The starting design is a 76-residue minibinder with three helices, set against a bacterial manganese transport regulator. Its long second helix makes most of the interface, the third helix supports one edge, and the acidic first helix lies at the fringe.

Target sequence: MECERVGMHKNYLEENYLENIYMLSLEKEKVKHKDIMEKMKRAKSVVTKAIHILVEKRYLTYGEDKIVRLTDEGLHIAEKVYQKHVYLKELLLKVGIDTDTAEKEACDIEHVLSDDSFEKIKNYIKK

Starting binder: GYDDDDDDDDFDDDLTDEEFERRFKQENLEQIRNAFKALRRLLRLLFKKNGDEDNRELIDEIFREMDAEFRKFIDD

Co-folded model of the target and the binder:
């Protein structure tokens, strides 16, 4: 049965938020709305709406203490994206791309690259 | 500070849900286009480094899958 995968589409922006919140959580004990605005360079209303969407989807919590937290589900998504990021960035560096460009392009690719396609790339390199 | 600013509404203007969704979709489309370009470049350079410059099957397979997902996103 393929029902749960048929309507699936990548939500690049949601993954981008989750990954950035994850990265902030590695640097800061408490991630706040302002931290996200500054890291992603987005307006307050845009970030507020994004946080509420992700809370509604149960990827984040954002309660009265005003601390943004990843749920287990949100963390799982963020960690998978971050894993792709690290691997893709290293590949870009190995093929001669400079560090800043490798970071940017890895970030772009990681959200559109399916898990299956990522594995195919890794299998190709193992040869 | 700006952290304890509870008041509000300078930035709570009337960004409607529809306007937010439209901007959101536009941004995703642009970033997806950039990602396709970057991935194609990465694979081409990787194949060149491995002496496998004629390998189009892996590229076609990956991009066929990604193009199908992209079409679903556009149809919304």
């Amino acid at each position: 049965m393929e029902c749960e995968r048929v309507g699936m589409h990548k939500n690049y922006l949601e993954e981008n938020y989750l990954e950035n919140i994850y990265m902030l959580s590695l640097e800061k004990e408490k991630v706040k709305h302002k931290d996200i605005m500054e890291k992603m360079k987005r307006a307050k209303s845009v970030v507020t709406k994004a946080i509420h969407i992700l809370v509604e989807k149960r990827y984040l919590t954002y309660g009265e203490d005003k601390i943004v937290r990843l749920t287990d589900e949100g963390l799982h998504i963020a960690e998978k994206v971050y894993q792709k990021h690290v691997y893709l960035k290293e590949l870009l560096l190995k093929v001669g791309i400079d560090t800043d460009t490798a970071e940017k392009e890895a970030c772009d690719i990681e959200h559109v690259l399916s898990d299956d396609s990522f594995e195919k790339i890794k299998n190709y390199i193992k040869k | 500070g700006y952290d304890d600013d509870d008041d509000d509404d300078d930035f709570d203007d009337d960004l409607t849900d529809e306007e937010f969704e439209r901007r959101f979709k536009q941004e995703n489309l642009e970033q997806i286009r950039n990602a396709f370009k970057a991935l194609r470049r990465l694979l081409r350079l990787l194949f060149k480094k491995n002496g496998d410059e004629d390998n189009r099957e892996l590229i076609d397979e990956i991009f066929r899958e990604m193009d199908a997902e992209f079409r679903k996103f556009i149809d919304d």

Early in helix 2, binder F20 and F24 rest on target V46, I53 and L13. Midway along, binder A35 and L39 meet target V112 and I109. Further on, binder L42, L43, L45 and L46 cover a hydrophobic patch that includes target L91, V95, I121 and I125, while helix 3 follows the target from S114 to Y124. All structures and outcomes described here are computed predictions, and none has been measured.

The edit N34R ranks higher than the starting design. In the middle of helix 2, the asparagine only grazes target D108, whereas arginine lies against it and forms a salt bridge. A long, positive side chain reaching a nearby carboxylate is the likely source of the gain. This variant becomes the current lead.

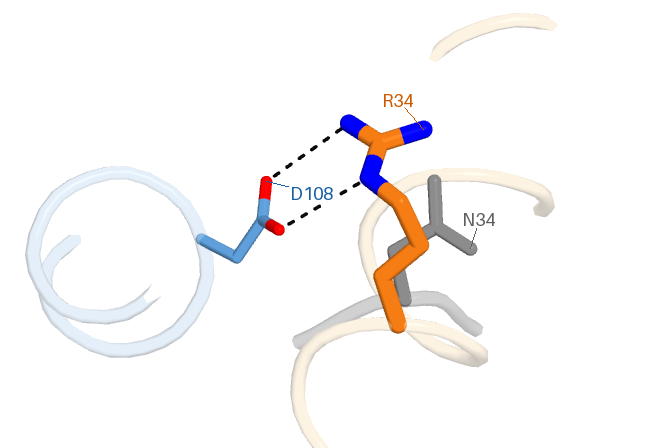
N34R beside target D108, with the old side chain in gray, the new one in orange and target residues in blue. Here and below, any dashes link polar atoms that lie close in one sampled model; the discussion ignores those that don't recur across predictions.

L46M+I62H scores far below the current lead. Methionine shifts binder position 46 from target V95 toward Y124 and I125. In helix 3, the isoleucine rests on target S117 and I121, but histidine finds no lasting partner, and nearby binder L58 loses target K120 and Y124. A polar ring may loosen this helix, though the two edits cannot be judged separately.

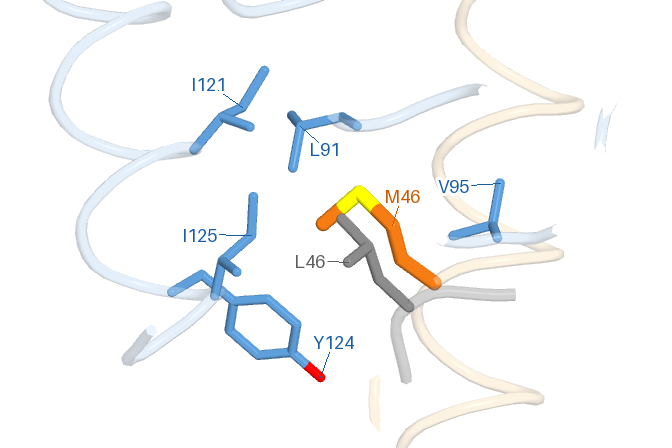
L46M among target L91, V95, I121, Y124 and I125.

F11M leaves the ranking essentially unchanged and is not kept. In the current lead this helix 1 phenylalanine has no stable contact, and methionine merely brushes target K44, so little seems to be at stake.

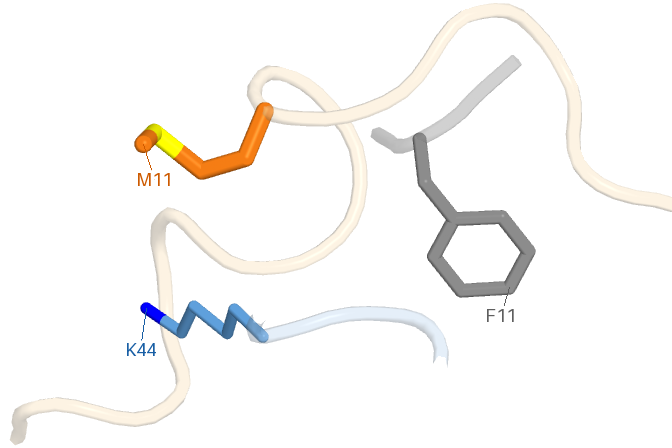
F11M near target K44, with the old binder laid onto the new pose.

With A38Y, the design scores about level with the current lead. The helix 2 alanine touches target E105 and I109; tyrosine keeps both and adds target D108, while binder L45 slips off target I97. There is evidently room for a ring but no net reward, and alanine stays.

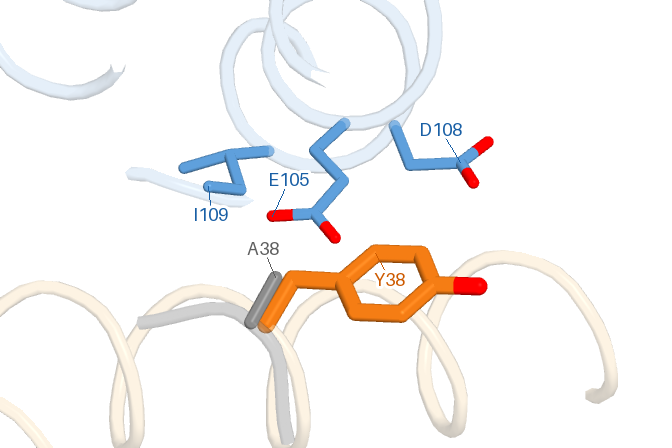
A38Y with target E105, D108 and I109.

I32M+D75A is predicted to stabilize the complex. At position 32 in helix 2, isoleucine leans on target Y12, whereas methionine reaches target V112. Binder E27 and Q31 now settle against target Y12, with E27 forming a hydrogen bond to it. Position 75, at the end of helix 3, has no steady contact before or after. The flexible methionine may let its neighbors fit better, but neither edit is tested alone. Both join N34R in the current lead.

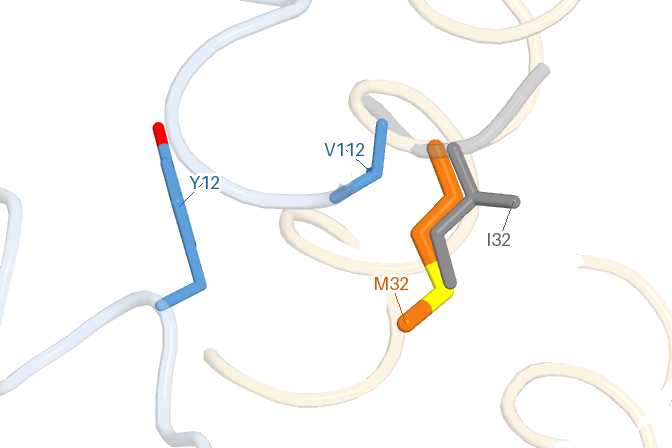
I32M with target Y12 and V112.

Q31K is expected to hurt. This helix 2 glutamine touches target Y12 and D108 and hydrogen-bonds to the backbone of the latter. Lysine keeps only the tyrosine contact and brings its positive charge close to target R42, while binder F24 and E27 lose target Y12. The missing bond and the repulsion probably both count.

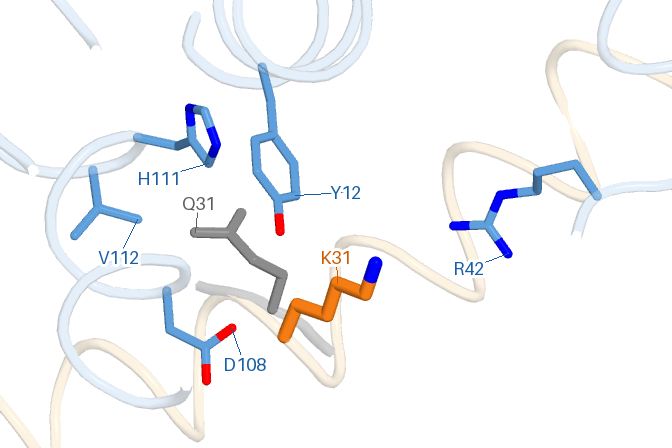
Q31K amid target Y12, R42, D108, H111 and V112.

The L58F variant ranks lower than the current lead. From helix 3, leucine lies against target K120 and Y124. Phenylalanine also reaches target I121, but binder I62 loses its own hold on that residue. The larger ring seems to displace a neighbor that already fits well.

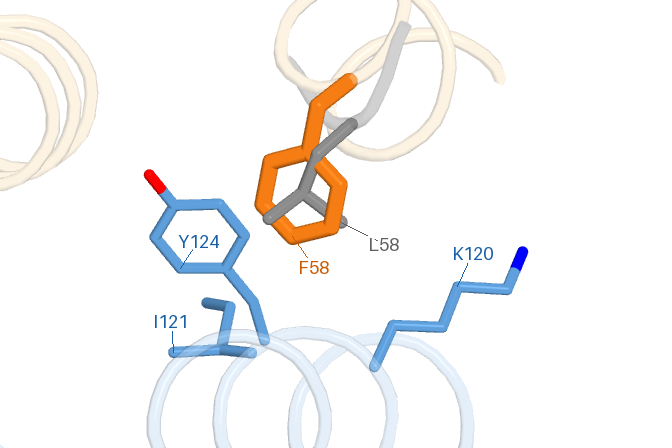
L58F against target K120, I121 and Y124.

By the model, N28A+N50L is less likely to bind. Both sites lie in helix 2. Alanine at 28 still touches target Y12, although binder E27 lets go of that ring. Leucine at 50 replaces a hydrogen bond to target Y124 with simple packing. The loss of polar bonds at both tyrosines may explain the decline, with each edit's share unknown.

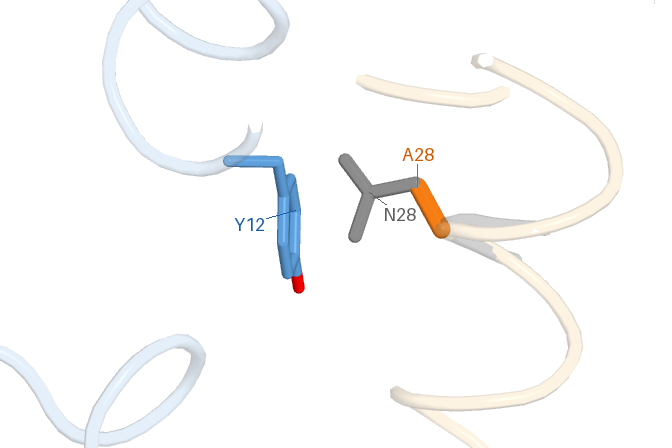
N28A beside target Y12.

D14N is expected neither to help nor to hurt, and is left behind. This helix 1 position makes no lasting contact with the target as either acid or amide, which fits its indifference to the lost charge.

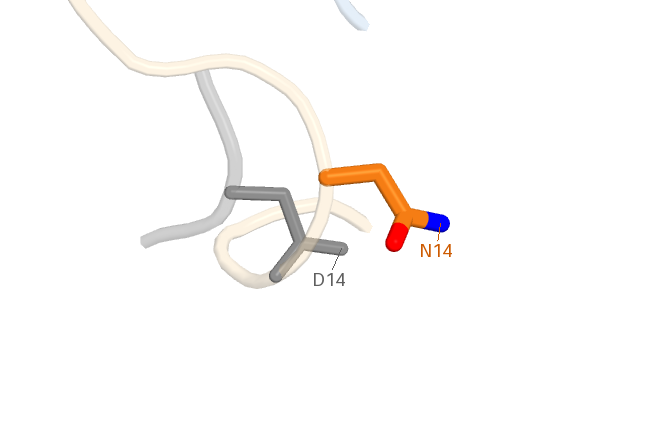
D14N, with no target residue close enough to be drawn.

A35G+L58F ranks far lower than the current lead. Binder A35 nestles against target D108 and V112, and glycine hardly reaches them. The phenylalanine again adds target I121. Because L58F alone costs less, the glycine probably deepens the loss: it removes a well-placed methyl group and tends to weaken a helix.

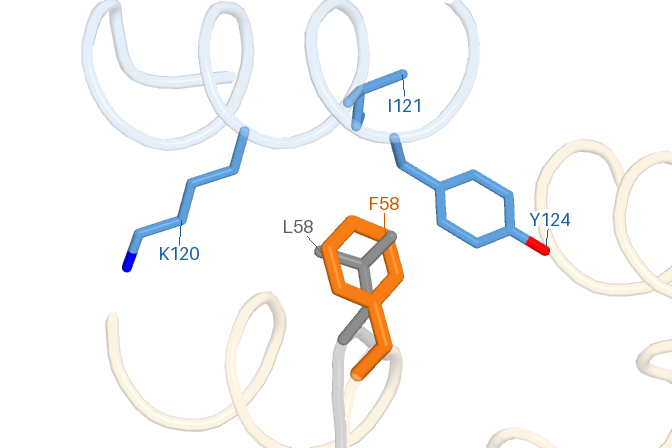
The L58F edit of this pair, with target K120, I121 and Y124.

L45M+L46K is predicted to destabilize the complex greatly. Methionine at 45 keeps target V95 and adds I97. Lysine at 46 keeps target V95 and I125 but trades Y124 for L91, and binder D52 loses its hydrogen bond to target Y124. Placing a charge among hydrophobic side chains is usually costly, which makes lysine the likelier cause, though this pair cannot prove it.

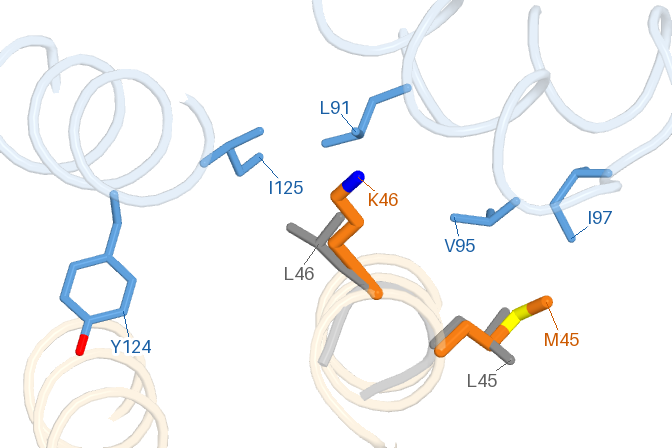
L45M+L46K with target L91, V95, I97, Y124 and I125.

D17Y+R41F makes binding much less likely, by the model. Two salt bridges from helix 2 disappear: binder D17 to target K49, and binder R41 to target E105. The tyrosine simply lies against the lysine, and the phenylalanine scarcely reaches target I97. Aromatic rings appear to be poor substitutes for these charge pairs, at least when both are replaced together.

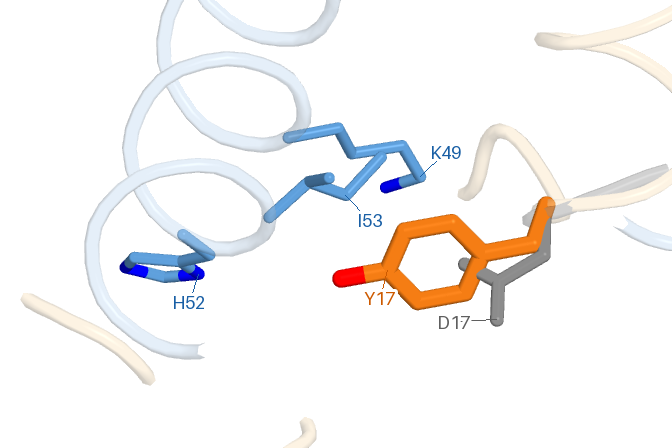
D17Y near target K49, H52 and I53.

L46V scores on a par with the current lead, which keeps its leucine. Valine holds on to target Y124 and I125 and touches target L91 in place of V95. This patch apparently accepts a smaller side chain that remains nonpolar.

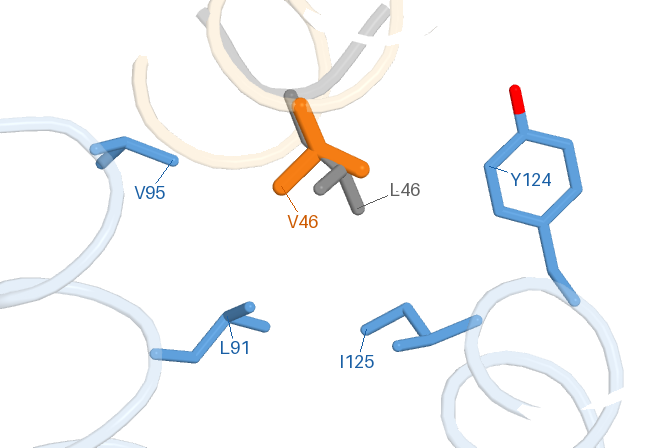
L46V among target L91, V95, Y124 and I125.

E27G+E65Q is expected to hurt badly. In helix 2, glycine gives up the glutamate's salt bridge to target R42, along with its packing and hydrogen bond at target Y12. In helix 3, glutamine preserves the hydrogen bonds to target S114 and S117 and adds one to D116. The contacts therefore point toward position 27, although no variant isolates it.

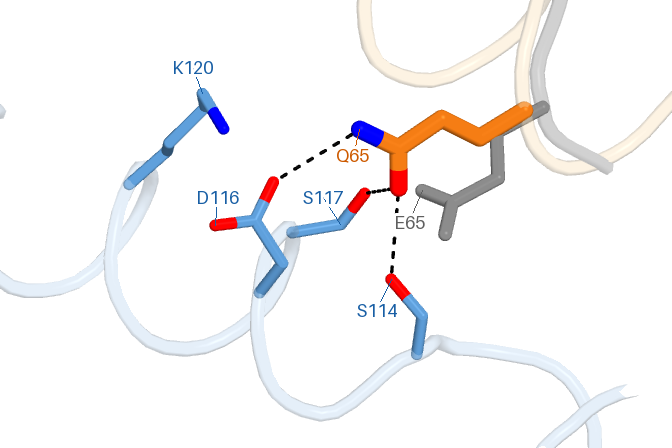
E65Q with target S114, D116, S117 and K120.

The F11K variant ranks alongside the current lead and is not adopted. Neither side chain engages the target steadily. As with methionine earlier, the site seems too peripheral for its chemistry to matter much.

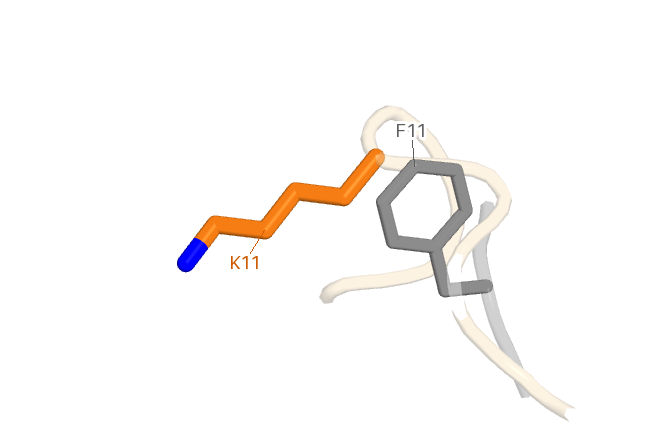
F11K, with the old binder laid onto the new pose and no target residue near enough to draw.

For L39I+E65L, the design scores far below the current lead. Isoleucine at 39 retains target I109, though its branching near the backbone is less favorable in a helix. Leucine at 65 touches target S117 but cannot hydrogen-bond to it or to S114. Farther away, binder F24 and E27 lose target Y12. The missing serine bonds are a plausible cause, but either edit could contribute.

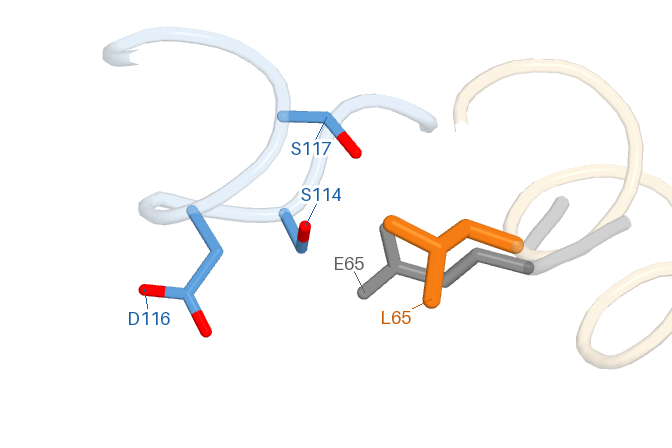
E65L beside target S114, D116 and S117.

D52N ranks lower. From the loop between helices 2 and 3, aspartate hydrogen-bonds to target Y124, while asparagine makes no steady contact. The two are nearly the same shape, so the charged carboxylate is probably the better acceptor for the tyrosine hydroxyl.

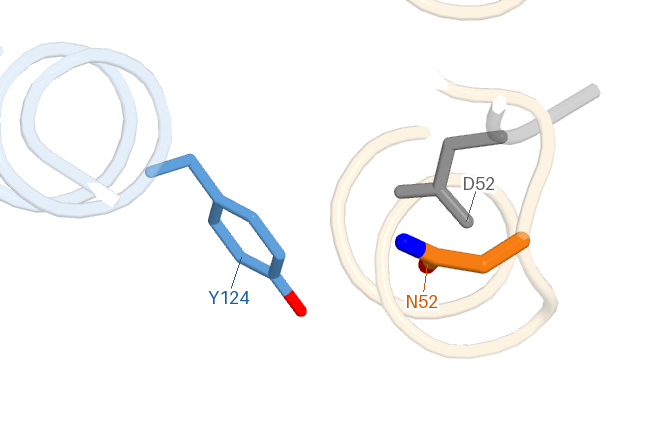
D52N near target Y124.

The best design overall is I32M+N34R+D75A. It ranks far higher than the starting design, and its interface is predicted with confidence.

Final binder: GYDDDDDDDDFDDDLTDEEFERRFKQENLEQMRRAFKALRRLLRLLFKKNGDEDNRELIDEIFREMDAEFRKFIAD

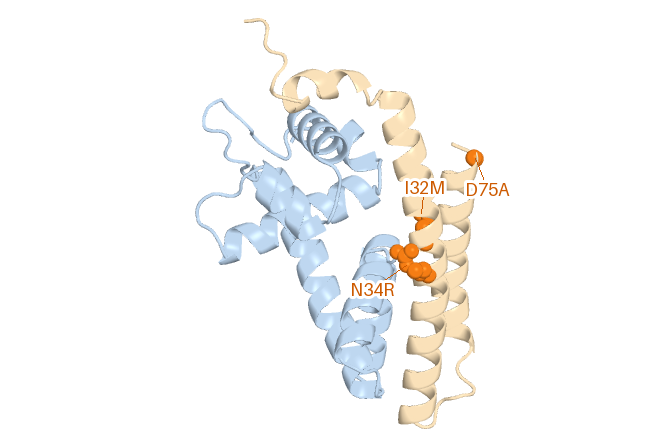
The final complex, with the target in pale blue, the binder in pale orange and the side chains that differ from the start as orange spheres.

For this target, the predictions favor a long helix with a nonpolar face and well-matched polar edges. Binder F20 and F24 cover the area around target L13, M32 and A35 meet target V112, and L39 meets target I109. Leucines at binder positions 42, 43, 45 and 46 cover the patch around target V95 and I121, with valine tolerated at 46. Helix 3 adds the aliphatic side chains of L58 and I62.

Along the edges, the favored binder places arginines at 34 and 41 opposite target D108 and E105, and acids at 17 and 27 opposite target K49 and R42. It also keeps hydrogen bonds from Q31 to the backbone of target D108, from N50 and D52 to target Y124, and from E65 to target S114 and S117. Binder positions 11, 14 and 38 tolerate the edits tried, without gain.

The predictions disfavor lysine at binder position 31, phenylalanine at 58 and asparagine at 52. On the less certain evidence of paired edits, they also argue against glycine in helix 2, charged or polar side chains at 46 and 62, and hydrophobic replacements for residues that form salt bridges or hydrogen bonds.